Minibinder designs against a Chloroflexota peptidase C39 domain

The binder covers a broad surface of a peptidase C39 domain-containing protein from unclassified Chloroflexota: an exposed strand edge, neighboring hydrophobic patches, and the helices and loops around them. The 64-residue binder meets it with a short strand, two helices and a connecting loop.

Target: MRALGTVRGLGTNPESAITGLESMGYHALWFENATLARLIDLLGHDWPVIVFLRAANLPHGRAGLHAVVLVEINDEQAICLDPSLDQPLTLELSTFLSAWRILGSQGLVVWVS

Starting binder: NFDDNFRVYSKYGRYRADDDDDDEYRAVFNYLGGDDVDIDLPIIRLLSSEEAFDAALRYFGKYQ

Predicted structure:
Amino acid sequence: MRALGTVRGLGTNPESAITGLESMGYHALWFENATLARLIDLLGHDWPVIVFLRAANLPHGRAGLHAVVLVEINDEQAICLDPSLDQPLTLELSTFLSAWRILGSQGLVVWVS
Amino acid sequence: NFDDNFRVYSKYGRYRADDDDDDEYRAVFNYLGGDDVDIDLPIIRLLSSEEAFDAALRYFGKYQ
């Protein structure tokens, strides 16, 4: 079964993920090598960001890549909506950053016309 | 230096600051680069956190 962004070809190919979202009626841009300040700016304008975290760095995480929706960040925590969980995922900020940076500090913004 | 390796991609590959593309993609690209853009443009609607979660579930999330 595929983990999004880590399937060979899809995990290193933002175009495939963007193309898939576009086929579902969304528009998307994928970025990499972002800074924490970039994420804070996006969230400060109420723009949720899909981010990719190394699951092994997370509490109770499984191996592989884990895509979550980042909805809040402050000096202490990152709050995410995780498709694999039935409640929000709250991460200590340093845990979030280490899991995020090891996968290239990638994010995906999605919108509709 | 916050933009040395920052890269943005669209459905056409790596995005460049090209003046000929869709206004909405250009606005979002400029916003990702730190520009103060008007994201209330009539052609752009931000997803709510619930809608972003639904998109992630439908495409990225495997199962629960």
């Amino acid at each position: 079964m595929r983990a999004l962004g880590t399937v060979r070809g899809l995990g290193t190919n933002p175009e495939s993920a963007i193309t898939g979202l576009e086929s579902m009626g969304y528009h998307a841009l994928w970025f990499e090598n972002a800074t924490l300040a970039r994420l804070i700016d996006l969230l400060g304008h109420d723009w949720p960001v899909i981010v990719f975290l190394r699951a092994a760095n997370l509490p109770h995480g499984r191996a592989g890549l884990h895509a979550v929706v980042l909805v809040e960040i402050n000096d202490e925590q990152a709050i995410c909506l995780d498709p694999s969980l039935d409640q929000p995922l709250t991460l200590e900020l340093s845990t979030f950053l280490s899991a995020w940076r090891i996968l290239g500090s990638q994010g995906l913004v999605v919108w509709v016309s | 230096n916050f933009d040395d390796n920052f890269r943005v991609y669209s459905k056409y590959g790596r995005y460049r600051a090209d003046d000929d593309d869709d206004d909405e993609y250009r606005a979002v690209f400029n916003y990702l680069g730190g520009d103060d853009v008007d994201i209330d443009l009539p052609i752009i609607r931000l997803l709510s956190s619930e809608e972003a979660f639904d998109a992630a579930l439908r495409y990225f999330g495997k199962y629960q």

Every structure and effect here is computed, not measured, by comparing predicted interfaces. Each design is made from the template, the best design so far. Residues are the binder's unless marked as the target's.

Design 1. L32I/A56Y changes first-helix Leu32, which rests on target Leu29, Phe31, Leu42 and Val109, and second-helix Ala56, on target Ile50. Here's what the pair does: it sharply lowers predicted affinity. The binder shifts, Ile32 loses target Phe31 and Leu42, and Tyr56 adds target Ala67. Branching at 32 or bulk at 56 may spoil the fit.

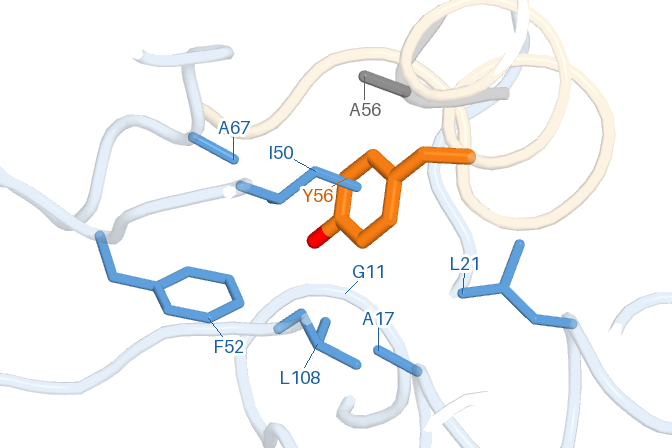
A56Y near target Ile50, Phe52 and Ala67, with the old side chain gray, the new one orange and target residues blue. Throughout, dashed lines are the polar contacts of just the one model drawn; some don't hold up in repeat predictions, and the text doesn't count them.

Design 2. V28A/Y31R/L46P changes Val28, against target Leu29, Trp47 and Trp111; Tyr31, against target Asp41, Leu42, His45 and Trp47; and loop residue Leu46, on target Trp47. The binder is predicted to outperform the template and replaces it. Arg31 forms a salt bridge with target Asp41 and keeps the hydrogen bond to target His45, while Ala28 retains only target Trp111. Pro46 may stiffen the loop, where Leu47 gains backbone pairing with target Val110. No change is isolated, so none takes the credit.

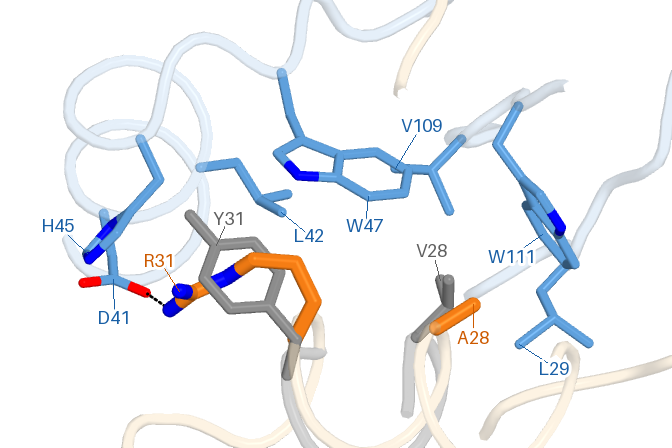
Y31R and V28A beside target Asp41, His45, Trp47 and Trp111.

Design 3. E24L/I44V changes first-helix Glu24, hydrogen-bonded to target Trp111 and Ser113, and loop residue Ile44, on target Trp47 and Trp111. The mutant looks like a large step backward in the prediction. Val44 keeps both partners, but Leu24 has no stable contact. Losing a hydrogen-bond acceptor is the likelier cause.

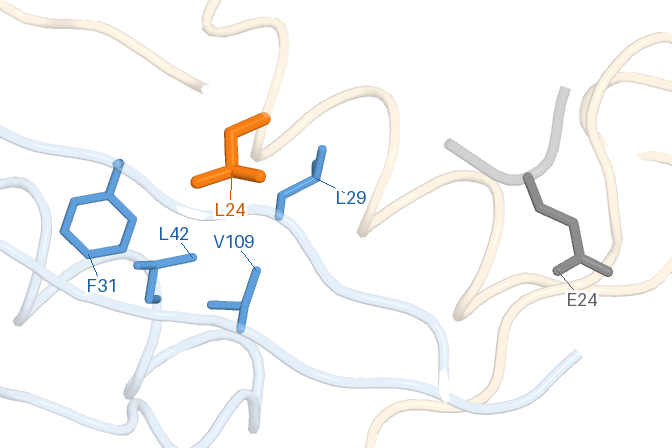
E24L near target Leu29, Phe31 and Leu42, with the old binder laid onto the new pose.

Design 4. L32M/F60Y changes Leu32, in its hydrophobic patch, and second-helix Phe60, against target Ile50, Phe52, Ala67 and Leu108. Together they lower predicted affinity. Met32 keeps leucine's contacts, while Tyr60 holds only target Ala67. The added hydroxyl may suit this nonpolar pocket poorly, though methionine's flexibility could also cost something.

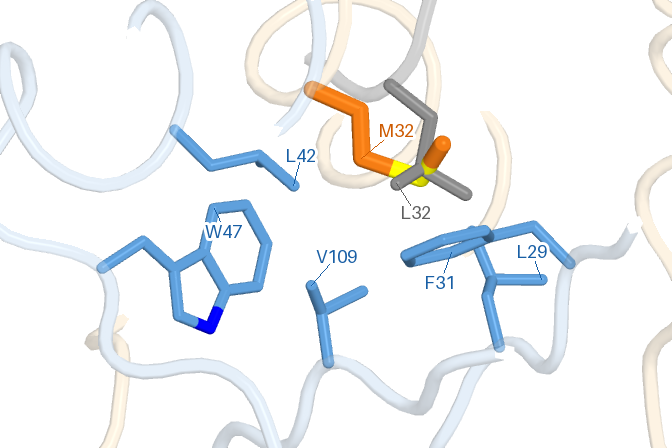
L32M among target Leu29, Phe31, Leu42 and Val109.

Design 5. F2Y/Y15K/F60V changes Phe2, which has no lasting contact, Tyr15, which grazes target Leu29, and Phe60 in its pocket. The binder is predicted to perform like the template, which stays. Tyr2 and Lys15 remain peripheral, and Val60 only brushes target Ala67. Phe60's packing thus appears dispensable, at least in this combination.

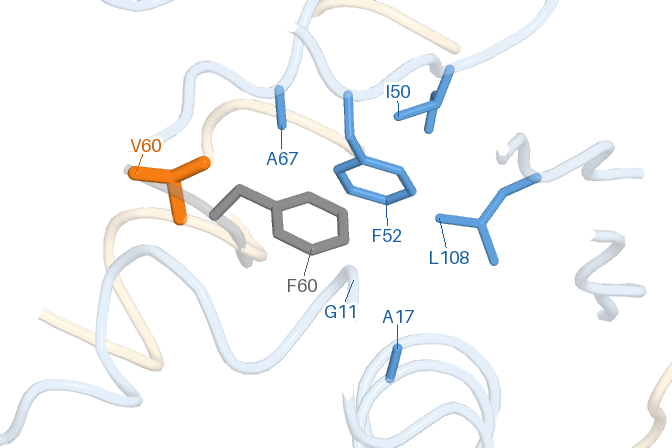
F60V beside target Ile50, Phe52, Ala67 and Leu108.

Design 6. A28E/F29Q changes first-helix neighbors Ala28, on target Trp111, and Phe29, just reaching target Leu29. As modelled, this is a major setback. Neither new residue holds the target, and Glu24 and Lys11 lose their polar bonds to it. A charge facing a hydrophobic surface may dislodge the helix, or Phe29 may support the binder's own fold.

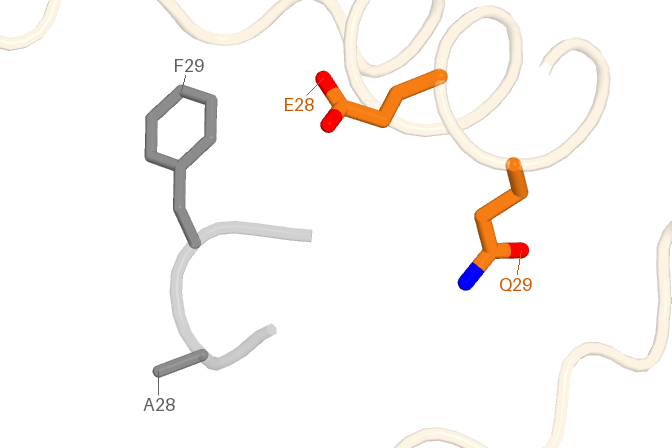
A28E/F29Q, with the old binder laid onto the new pose and no target residue close enough to draw.

Design 7. K11R/Y25F/L47K changes Lys11, salt-bridged to target Glu22; first-helix Tyr25, hydrogen-bonded to target Glu22 and His27; and Leu47, on target Tyr26 and Val110. Predicted binding falls steeply. No reliable pose emerges, so new contacts are unknown. Lysine on Leu47's hydrophobic seat is one plausible cause.

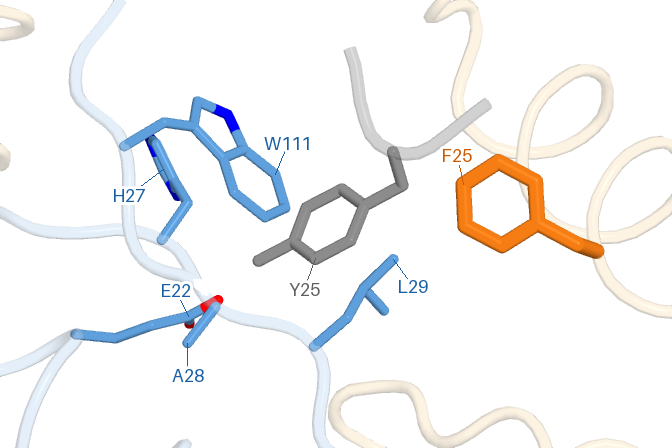
Y25F near target Glu22, His27 and Trp111, with the variant laid onto the template's pose.

Design 8. F6N/R7K changes Phe6, on target Phe31, Ala34 and Arg38, and strand residue Arg7, whose backbone pairs with target Glu32. The binder is predicted to underperform the template badly. It cannot be placed with confidence. Lysine could make the same backbone bonds, so losing the aromatic ring seems the likelier problem.

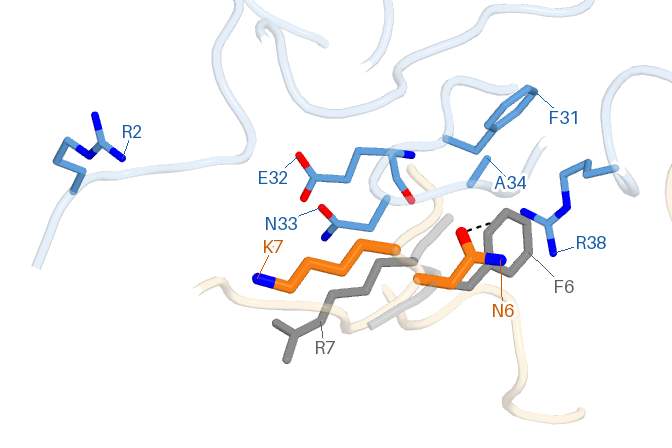
F6N/R7K beside target Phe31, Glu32, Ala34 and Arg38.

Design 9. F6A/A55F/Q64E changes Phe6 again, second-helix Ala55, on target Tyr26, and terminal Gln64, hydrogen-bonded to the backbone of target Ala67. The computed result looks like a big step backward. The pose moves, Ala6 barely meets the target and Glu64 lets go. Phe55 reaches target Leu21, Tyr26, Ile50 and Val110, but its bulk may displace the binder, and Phe6's ring is again missing.

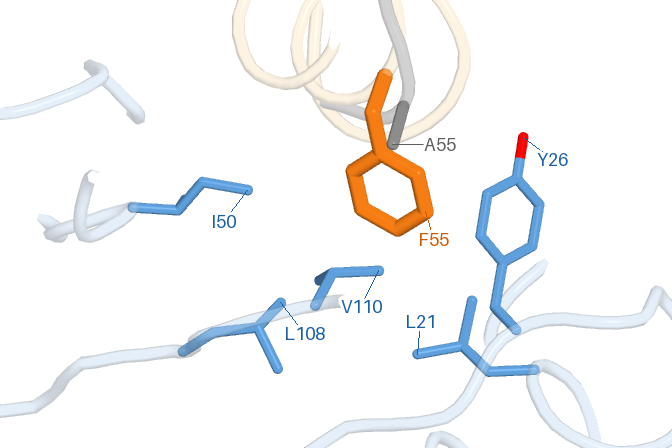
A55F among target Leu21, Tyr26, Ile50 and Val110.

Design 10. E24K/L57V changes Glu24, bonded to target Trp111 and Ser113, and second-helix Leu57, on target Pro83. The pair greatly lowers predicted affinity. Val57 keeps its partner, but Lys24 finds none, and Arg45 loses its backbone pairing with target Val112. As in design 3, removing the carboxylate may loosen this region.

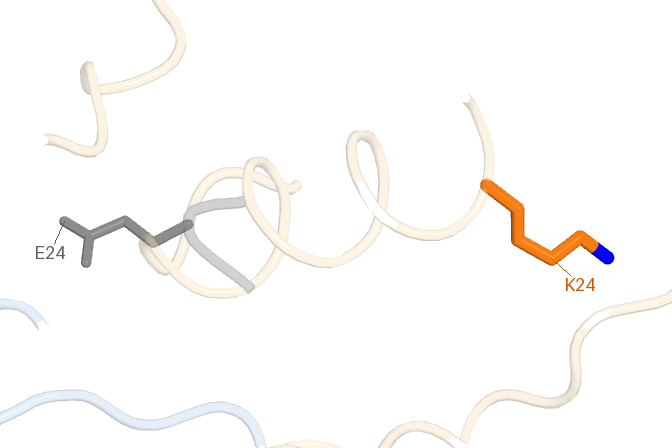
E24K, with the old binder laid onto the new pose and no target residue close enough to draw.

Design 11. P46L/S49I/F53I changes Pro46, on target Trp47, and two second-helix residues: Ser49, on target Val71, and Phe53, on target Leu81 and Pro83. The binder is predicted to trail the template by far. Leu46 and Ile49 keep those partners, while Ile53 trades target Pro83 for Val69. Leu47's backbone pairing with target Val110 disappears, consistent with proline shaping the loop, although the helix changes could also be responsible.

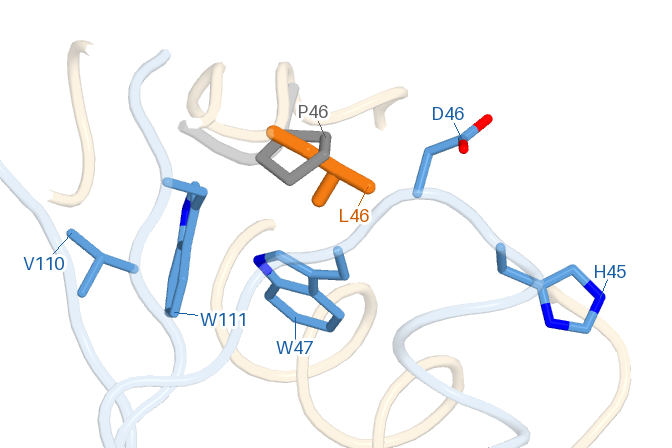
P46L near target His45, Asp46 and Trp47.

Design 12. F2R/G13S/F29S changes Phe2, which has no regular partner, loop residue Gly13, skimming target Glu15, and Phe29, skimming target Leu29. The prediction is much worse. No convincing pose forms, which such faint contacts do not explain. The glycine or the ring at 29 may matter to the binder's fold.

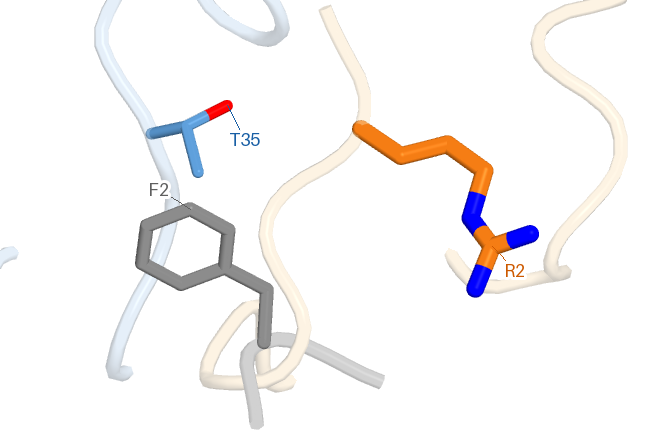
F2R near target Thr35, with the variant laid onto the template's pose.

Design 13. R7Q/S10Y changes Arg7, paired with target Glu32, and Ser10, in light contact with target Glu15, Ile18 and Leu29. These changes cut predicted affinity severely. The binder's placement is uncertain. Tyrosine may crowd the end of the strand, or arginine's side chain may matter beside the acidic target residue.

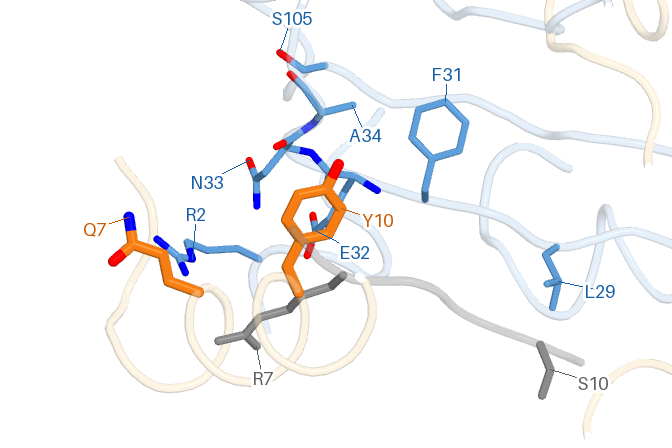
S10Y/R7Q near target Leu29, Phe31 and Glu32, with the variant laid onto the template's pose.

Design 14. R31H/A52I changes Arg31, bonded to target Asp41 and His45, and second-helix Ala52, on target Pro48 and Val69. The binder is predicted to underperform the template. His31 keeps only target Trp47. Ile52 adds target Ile50, while Phe60 loses some packing. The lost salt bridge, crowding at 52, or both may account for it.

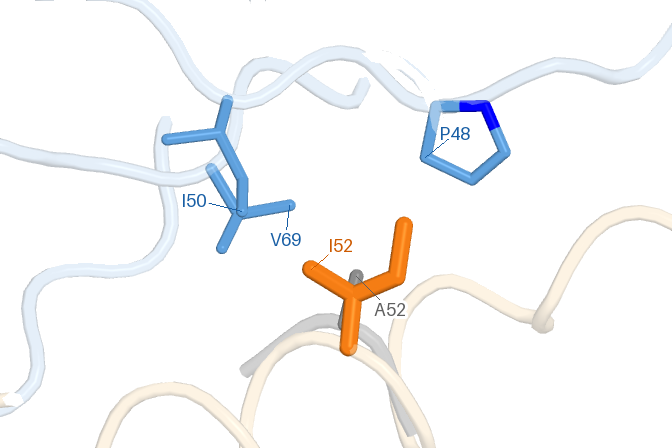
A52I against target Pro48, Ile50 and Val69.

Design 15. F29Y/R58M changes Phe29, at the fringe of target Leu29, and second-helix Arg58, on target Met24. In the prediction, the mutant looks like a wash, and the template stays. Both contacts persist. Tyrosine preserves the ring, and methionine probably stands in for arginine's nonpolar stem.

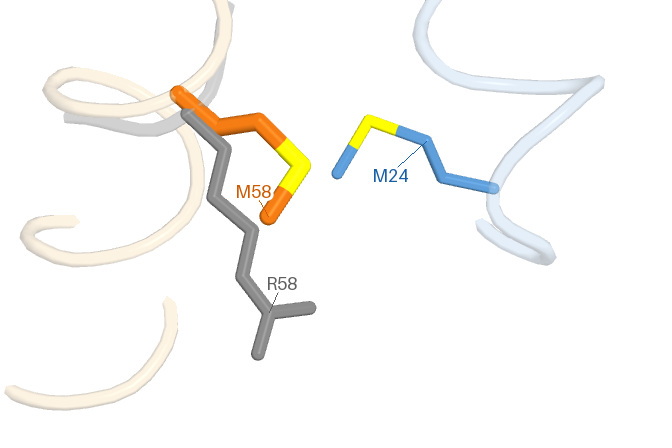
R58M beside target Met24.

Design 16. Y25F/L57M changes Tyr25, which bonds to target Glu22 and His27 and lies on target Leu29 and Trp111, and Leu57, on target Pro83. Predicted affinity drops sharply. Met57 keeps its contact, but the pose shifts: Phe25 now meets target Leu29, Phe31, Arg38 and Leu42, and Glu24 loses its bonds. A wholly nonpolar ring may draw the helix toward a different patch.

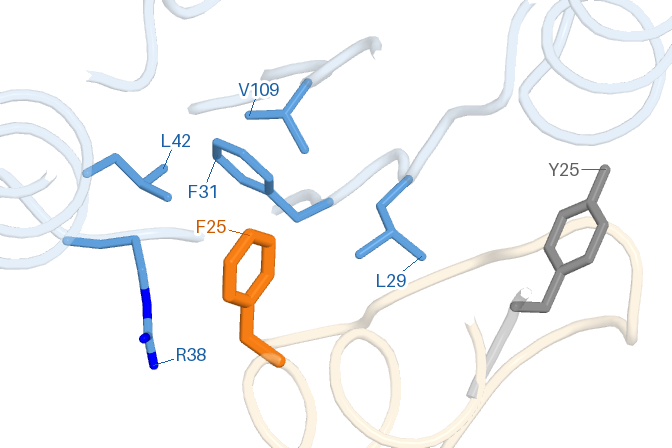
Y25F near target Leu29, Phe31, Arg38 and Leu42, with the old binder laid onto the new pose.

Design 17. Y25Q/Y63L changes Tyr25, with those same partners, and Tyr63, which ends the second helix on target Leu10. The binder is predicted to outperform the template and takes its place. Gln25 stays on target Leu29 and Trp111 without tyrosine's hydrogen bonds, so these are evidently not required. Leu63 adds target Thr12, and Tyr59 gains hydrogen bonds to target Thr12 and the Ala17 backbone. The second helix may seat better, though either change could supply the gain.

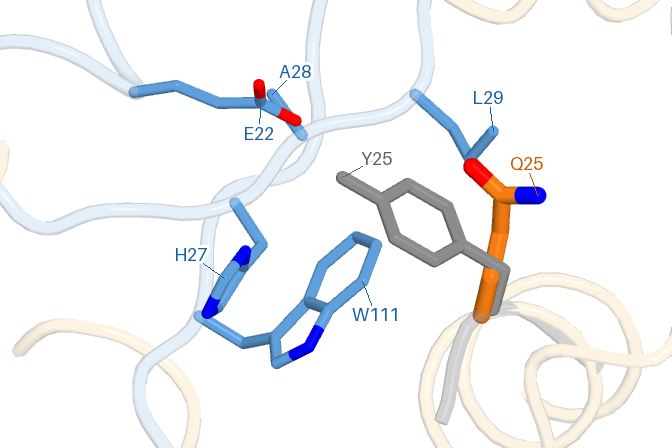
Y25Q near target Glu22, His27, Leu29 and Trp111.

Design 18. Y9R/F60T changes strand residue Tyr9, which lies on target Gly5, Pro14 and Trp30 and bonds to target Trp30 and Glu32, and Phe60 in its pocket. As modelled, this is a long step backward. No dependable pose results. Since valine is tolerated at 60, suspicion falls on losing Tyr9, though threonine's polarity may contribute.

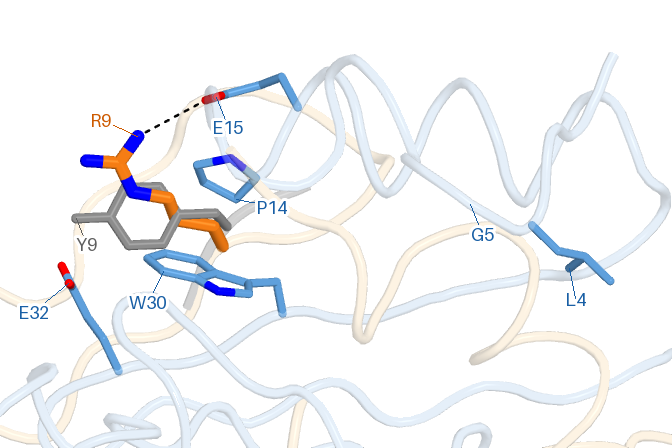
Y9R near target Gly5, Pro14, Trp30 and Glu32.

Design 19. Q25E/Y59R changes Gln25, on target Leu29 and Trp111, and Tyr59, which bonds to target Thr12 and lies along target Ser16, Ala17, Gly20 and Met24. The pair lowers predicted affinity drastically. The model finds no settled pose. Glu25 may be repelled by target Glu22, and arginine may be a poor substitute for a flat ring against the target helix.

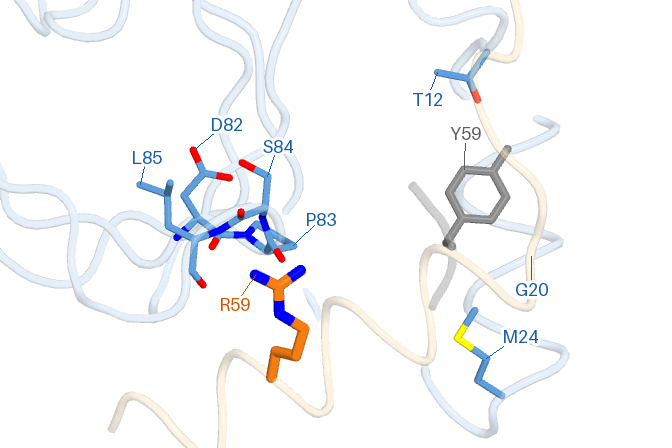
Y59R near target Thr12, Gly20 and Met24, with the variant laid onto the template's pose.

The best overall is design 17, carrying Y25Q/V28A/Y31R/L46P/Y63L. It has a confidently modelled interface and is predicted to bind far better than the starting binder.

Final binder: NFDDNFRVYSKYGRYRADDDDDDEQRAAFNRLGGDDVDIDLPIIRPLSSEEAFDAALRYFGKLQ

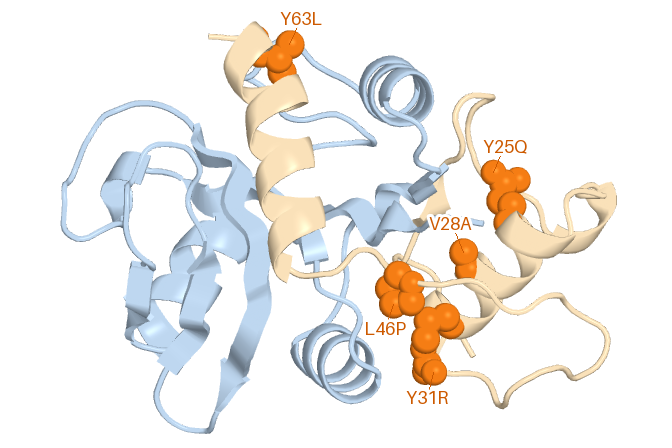
The whole final complex, with the target pale blue, the binder pale orange and side chains that differ from the start as orange spheres.

The predictions favor a binder that pairs its backbone with the target in two places: through Arg7 and Tyr9 at target Glu32 and Trp30, and through Arg45 and Leu47 at target Val112 and Val110. Around these they favor aromatic rings at 6 and 9, proline at 46 and a hydrophobic side chain at 47.

On the first helix, they favor glutamate at 24 for target Ser113, neutral polar glutamine at 25, a small nonpolar residue at 28, a ring at 29, arginine at 31 for target Asp41, and leucine at 32. On the second, they favor alanine at 52, 55 and 56, Phe53 and Leu57 over target Pro83, Tyr59 along the target helix, a nonpolar residue at 60 and leucine at 63. Positions 15 and 58 appear more forgiving.

The predictions argue against new charges on hydrophobic patches, phenylalanine at 25, and enlarging the second helix's alanines, which adds local contacts only in designs that fare worse. Every design combines changes, so each single-position preference remains an inference.